Interviewer: What surface does the binder cover on this target, a class I SAM-dependent methyltransferase?

Designer: It covers a mostly helical patch bordered by loops, where nonpolar side chains lie among arginines and acidic residues. The 80-residue minibinder meets it mainly through helices 2 and 3. All structures and binding effects here are computed, not measured.

Interviewer: The target sequence is: MTQEHGRASAGWLALREAADAAARSTELVDELRRQLPRDGLVVHDLGCGTGSMARWLAVRLSGPQHWVLVDRDVELLAVAAGSAPQRSLAGAPVTVETRHKDVTRLPPHELGQAGLVTASALLDMMTGMELDRFVATVAGARCPALIALSVTGHVDLEPPDRLDVRVAEAFNAHQRRSVEGHRLLGPDAVGRAVDAFTELGREVVVRPSPWLLGPGQQDLQQQWLAGWLRAAREQDPRLTAEADAYARRRLAESAEGVLRVTVHHQDVLVRP

The starting binder is: PSIVDILFEETAGMSEEEALDYADKSLSRMQRNVFVALIEKYGGDGELAERLRDEAQDEIKRELSELMRRIIEAHRRANA

Predicted structure:
Amino acid sequence: MTQEHGRASAGWLALREAADAAARSTELVDELRRQLPRDGLVVHDLGCGTGSMARWLAVRLSGPQHWVLVDRDVELLAVAAGSAPQRSLAGAPVTVETRHKDVTRLPPHELGQAGLVTASALLDMMTGMELDRFVATVAGARCPALIALSVTGHVDLEPPDRLDVRVAEAFNAHQRRSVEGHRLLGPDAVGRAVDAFTELGREVVVRPSPWLLGPGQQDLQQQWLAGWLRAAREQDPRLTAEADAYARRRLAESAEGVLRVTVHHQDVLVRP
Amino acid sequence: PSIVDILFEETAGMSEEEALDYADKSLSRMQRNVFVALIEKYGGDGELAERLRDEAQDEIKRELSELMRRIIEAHRRANA
């Protein structure tokens, strides 16, 4: 659910955490584990939010770990610190610190000790200039990077509805809106990041990481619908009357347990 | 000729959407390459190195804003 300046609330992040965890690519984690040092690892999680990536990944890595959780939102950092993982997959100690920083302007020396950089659901909020600065900074760390849950702009809803395409197009246009003359990347961000890392000579592996939202995720379906439709209406006010009827149909389908929503994401592993 | 002049001329024949996308990609890539070079030359250390990177980004951002304005103005005139 979008907030002012695109900042997510702790409630939204908590609501989505289980779907995020189910969607993230364990195949990329298996590949990553083969490359990581066994005797100690420093992980920088960029745009950590409430710390869901650390909670998900720390227990999937075997060795001792120190996590540096980076976010511009001090309230989210407090949640992340208070709920940090304490043990690895093999029971090794996991420690955590927080840093209050803007990841779009992160100084390269902040990553000087990193053995792994992670980011989750981050890139779509960037401009092209911000993304290319981010890529340069992460590539300069010379360690692997796991960039998870980047939206692709594709959603599937079952049952199909005649307005699905118009709403999705309006939403994607909203995600590409200009701010101070600079376009937000939205669904273009993941492709731009892959291209940028590749141009810097890095090997990049991409895997799908979709949310699969069925009847067990009604609260997430309904909050996702609300945010999705709000952004579509902001982009195309001519949708307002049709969007109201559409919203009622989709909410009824959710309440009846017949709505299926697939939100497509990609996970990206960047080799040093 | 300035980098803005050069890139503007390269947008000849593009739609407005295509030209704005080209501008963003070209200058963002240029900024990335400048950042990589500065990181290699000065590392990530110190207030001076950080300031040089920020100044380079700010200049390229101004160039992008100017190029986008010229593209929008050119397409507005063509449609008038």

What happens with Gly44 to Asp, in the binder loop between those helices?

Designer: The edit is predicted to impair binding. The Gly44 backbone hydrogen-bonds to target His109, whereas Asp only rests against that histidine. Glycine may allow a loop shape that Asp adopts less easily. The starting design remains the incumbent, our best so far.

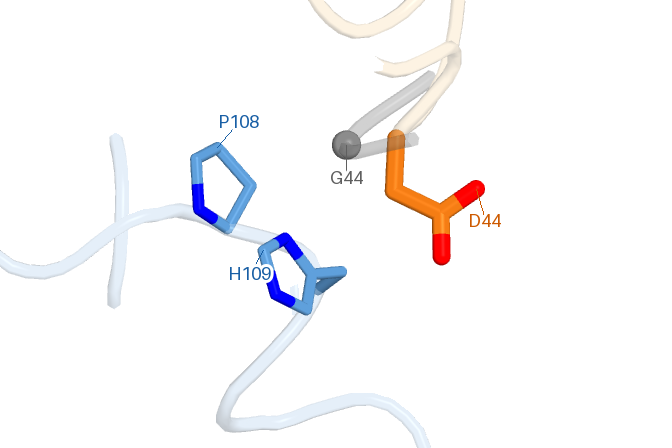
Gly44 to Asp is shown beside target Pro108 and His109, with the old side chain in gray, the new in orange and target residues in blue. In every panel, a dashed line is a polar contact in that particular model; the text goes by what most predictions agree on, which may be fewer bonds.

Interviewer: And Gln57 to Phe, in binder helix 3?

Designer: This mutant is predicted to improve binding greatly. Gln57 hydrogen-bonds to target Arg133, while Phe lies against both Arg133 and Met129. An aromatic face plausibly suits methionine and the flat, charged end of arginine. Elsewhere, binder Phe35 gains contact with target Pro108 and Ala136, while binder Val36 leaves Ala136 and Leu200. Phe57 is carried forward.

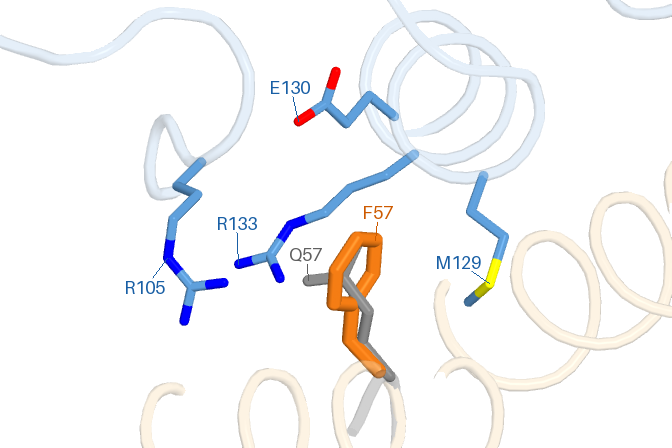
Gln57 to Phe is shown with target Arg105, Met129, Glu130 and Arg133.

Interviewer: What about Lys61 to Met, a turn further along?

Designer: It is predicted to impair binding severely. Lys61 touches target Met129 and His182; Met keeps Met129 but trades His182 for Glu130 and Arg133. The binder shifts, and its Ser28 swaps a hydrogen bond to the target's Met129 backbone for bonds to Asp132 and Arg192. That repositioning may cost more than the new contacts return, so Lys61 stays.

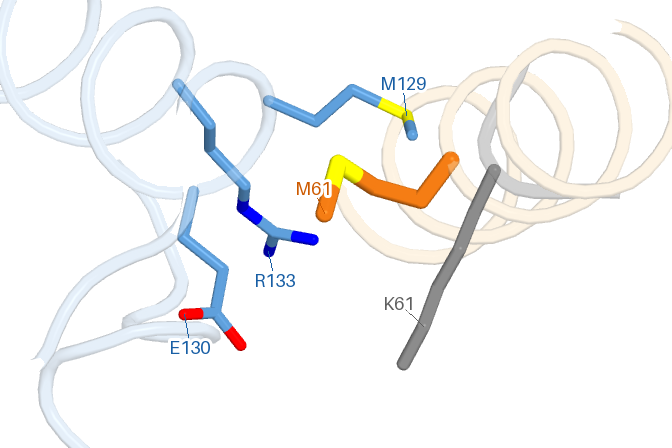
Lys61 to Met is shown near target Met129, Glu130 and Arg133, with the old binder superimposed on the new pose.

Interviewer: Back in the binder loop, how does Asp45 to Met fare?

Designer: The prediction is that it impairs binding sharply. Asp45 sits against target His109, but the mutant cannot be placed reliably, so there are no new contacts to interpret. An exposed loop may prefer a polar residue. The incumbent stands.

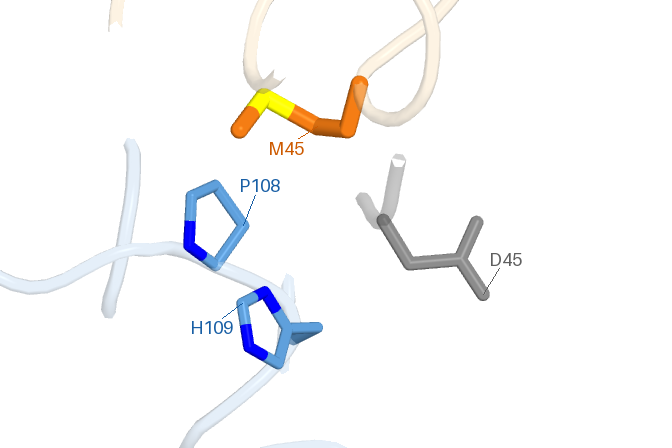
Asp45 to Met is overlaid on the earlier pose, beside target Pro108 and His109.

Interviewer: What does Ser65 to Gln do in helix 3?

Designer: It too is predicted to impair binding greatly, and is dropped. Ser65 only grazes target His182, and with Gln the binder has no dependable placement. The longer side chain might crowd that target loop, but so faint a contact does not explain so large an effect.

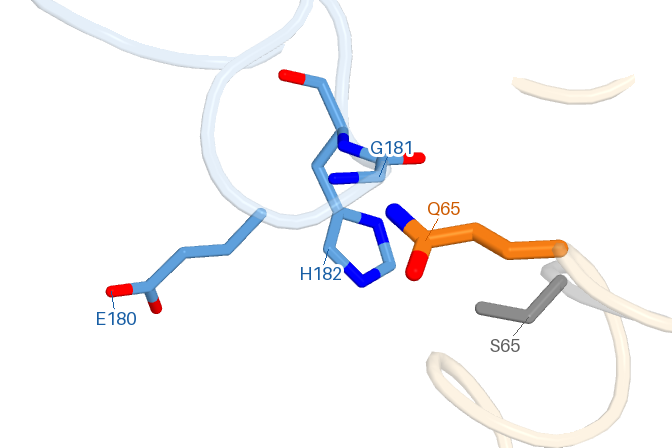
Ser65 to Gln is overlaid on the earlier pose, near target Glu180, Gly181 and His182.

Interviewer: How about Phe57 to Leu in the same helix?

Designer: Leucine is predicted to impair binding heavily. Where Phe nestles against target Met129 and Arg133, Leu leaves the whole binding arrangement uncertain. Being nonpolar is apparently insufficient here, perhaps because a branched side chain cannot reproduce the ring's flat face. Phe57 stays.

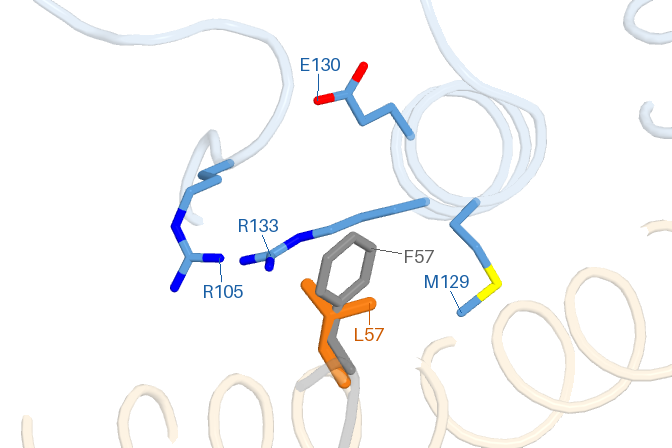
Phe57 to Leu is shown among target Arg105, Met129, Glu130 and Arg133.

Interviewer: What comes of pairing Arg53 to Met with Ile60 to Phe, both in helix 3?

Designer: Together they are predicted to improve binding, and both enter the incumbent. Met53 keeps the contact with target Pro108 and adds Arg133, while Phe60, like Ile, leans on target Met129. Binder Gly46 gains a backbone hydrogen bond to target His109, and binder Val36 regains Leu200, though some other helix 2 contacts lapse. Removing a positive charge near Arg133 could help, as could covering Met129 with a ring, but neither edit can be credited alone.

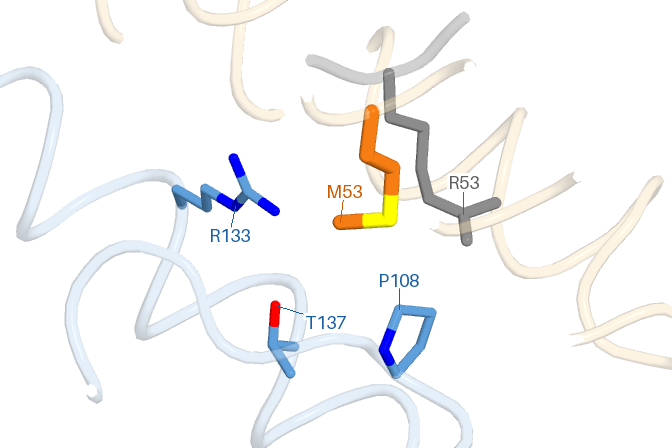
Arg53 to Met is shown with target Pro108, Arg133 and Thr137.

Interviewer: On that background, what about Phe57 to Asp?

Designer: Predicted binding is essentially unchanged. In this incumbent, the ring touches target Arg105, Met129, Glu130 and Arg133. Asp replaces that packing with salt bridges to both arginines, which suggests that complementary charge can stand in for an aromatic face. Leucine offers neither. With no clear gain, Phe57 is kept.

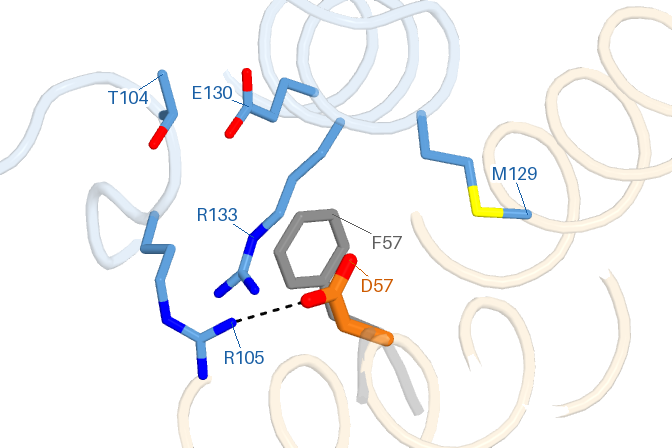
Phe57 to Asp is shown with target Thr104, Arg105, Met129, Glu130 and Arg133.

Interviewer: Turning to binder helix 2, what follows from Gln31 to Lys?

Designer: That edit is predicted to impair binding. Both side chains touch target Met129, but only Gln hydrogen-bonds to its backbone. Binder Leu64 also loses Met129, and binder Arg32 loses target Leu200. The cost may come from these combined losses, or from putting a positive charge near target Arg133. Gln31 remains.

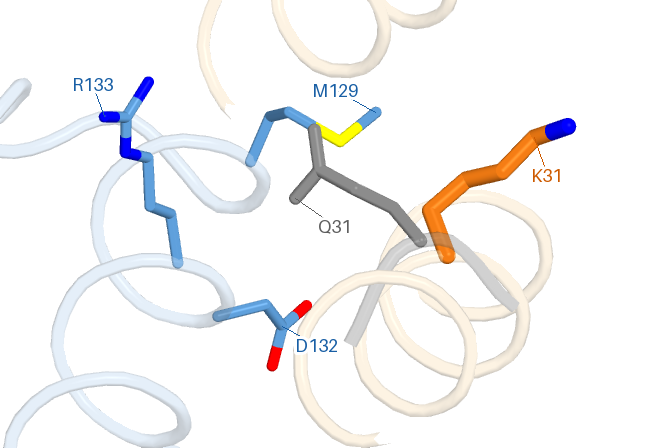
Gln31 to Lys is shown beside target Met129, Asp132 and Arg133.

Interviewer: And Arg29 to His together with Val36 to Tyr, on that same helix?

Designer: The pair is predicted to impair binding and is set aside. The salt bridge from Arg29 to target Glu199 becomes a hydrogen bond. Tyr36 keeps target Leu200, exchanges Ala136 for Ala139, and hydrogen-bonds to Arg142 and Arg202, while binder Glu40 gains a salt bridge to Arg142. These additions may not repay the lost charge pair or valine's compact fit; the two effects cannot be separated.

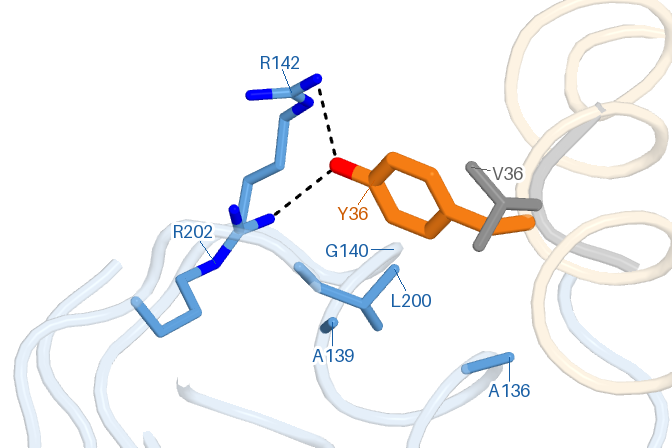
Val36 to Tyr is shown with target Ala136, Ala139, Gly140, Arg142, Leu200 and Arg202.

Interviewer: What of Asp24 to Gln with Val36 to Ser, also in helix 2?

Designer: This combination is predicted to impair binding strongly. Asp24 forms a salt bridge with target Arg192, whereas Gln scarcely reaches Arg192 or Arg183. Valine fits against target Ala136 and Leu200, which the smaller, polar Ser only brushes. Binder Arg29 also loses its bridge to target Glu199, and binder Arg32 comes near the like-charged Arg192. Charge pairing and nonpolar packing both seem to suffer, in unknown proportion. Neither edit is kept.

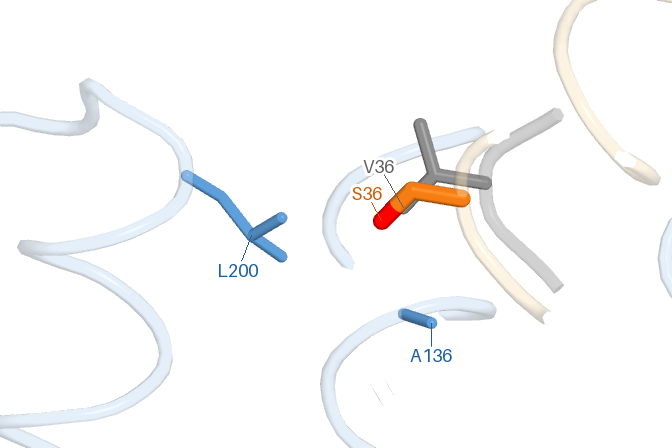
Val36 to Ser is shown beside target Ala136 and Leu200.

Interviewer: How does the neighboring edit, Phe35 to Ser, turn out?

Designer: It is predicted to improve binding, making this mutant the incumbent. Phe35 lies against target Arg133, while Ser hardly meets the target, just skimming Ala136. The gains appear elsewhere: binder Glu17 forms a salt bridge with target Arg183, binder Lys25 touches Arg192, and the binder's Arg29 backbone hydrogen-bonds to Asp132, although its Ser28 loses a bond to Arg192. Removing the bulky ring may let helix 2 settle better along its length.

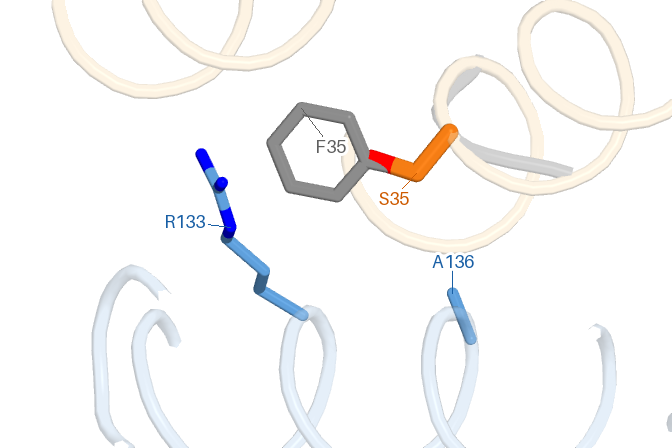
Phe35 to Ser is shown with target Arg133 and Ala136.

Interviewer: What if helix 2 takes both Leu27 to Lys and Gln31 to Leu?

Designer: Binding is predicted to stay about level, so the incumbent holds. Leu27 has only a marginal contact with target Met129, and Lys finds no lasting partner. Leu31 still touches Met129 but gives up the backbone hydrogen bond and the contact with target Arg133. Binder Ser28 and Met53 gain hydrogen bonds to target Gly128 and Arg133, respectively, which may compensate. The Gln31 bond thus looks dispensable, at least in this pairing.

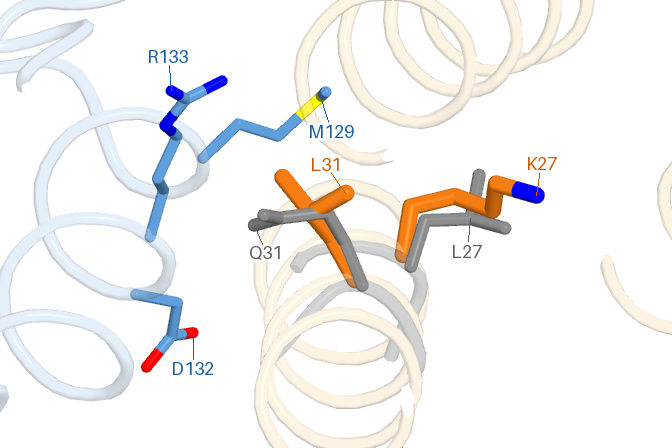
Gln31 to Leu and Leu27 to Lys are shown near target Met129, Asp132 and Arg133.

Interviewer: And Arg32 to Tyr, in that helix?

Designer: Tyrosine is predicted to impair binding. Arg32 lies along target Asp132, Val135, Ala196 and Leu200 while forming salt bridges with Asp132 and Glu199. Tyr keeps that packing, adds Ala136 and hydrogen-bonds to the Ala196 backbone, but loses both bridges. Charge probably matters more than extra contact between these two acids. Arg32 stays.

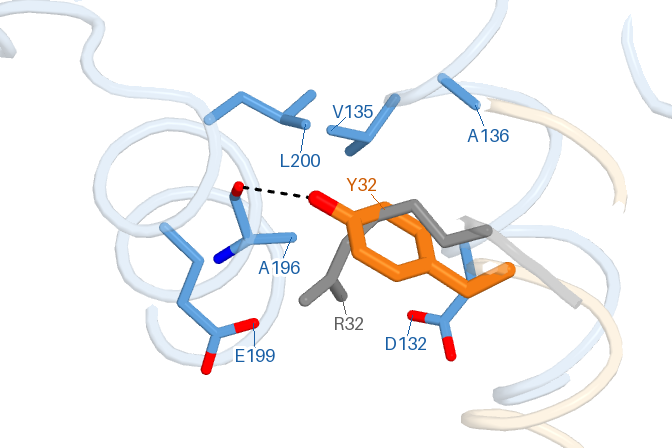
Arg32 to Tyr is shown with target Asp132, Val135, Ala136, Ala196, Glu199 and Leu200.

Interviewer: Which design ranks highest overall?

Designer: The one carrying Phe35 to Ser, Arg53 to Met, Gln57 to Phe and Ile60 to Phe. Together, these edits are predicted to improve binding greatly over the start, with a confidently modelled interface.

Its sequence is: PSIVDILFEETAGMSEEEALDYADKSLSRMQRNVSVALIEKYGGDGELAERLMDEAFDEFKRELSELMRRIIEAHRRANA

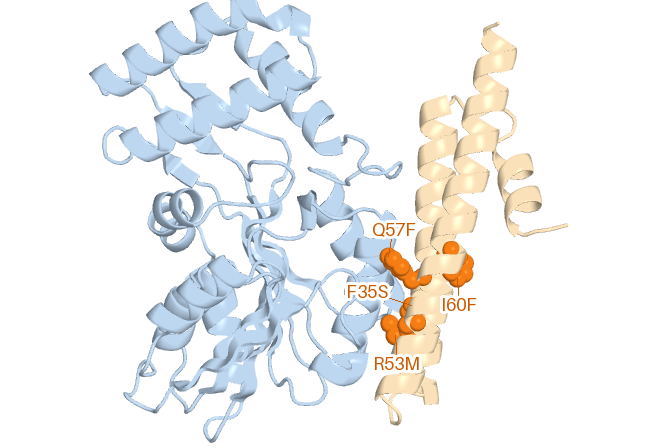
The whole final complex is shown with the target in pale blue, the binder in pale orange and side chains that differ from the start as orange spheres.

Interviewer: So what does this target want from a binder?

Designer: On binder helix 3, the predictions favor covering target Met129 and Arg133. Position 57 suits Phe, or Asp paired with the nearby arginines, but not Leu. Met53 and Phe60 are favored as a pair, with Lys61 and Leu64 also lying against Met129.

On helix 2, they favor complementary charges, most directly Arg32 between target Asp132 and Glu199. Keeping acidic Asp24, basic Arg29 and compact, nonpolar Val36 also looks preferable, though that evidence comes from paired edits. Position 35 does better with small Ser than with Phe.

They argue against Lys at binder position 31, Met at 61, Gln at 65, and Asp at 44 or Met at 45 in the loop facing target His109. Extra contacts deserve caution here when they come at the price of a salt bridge.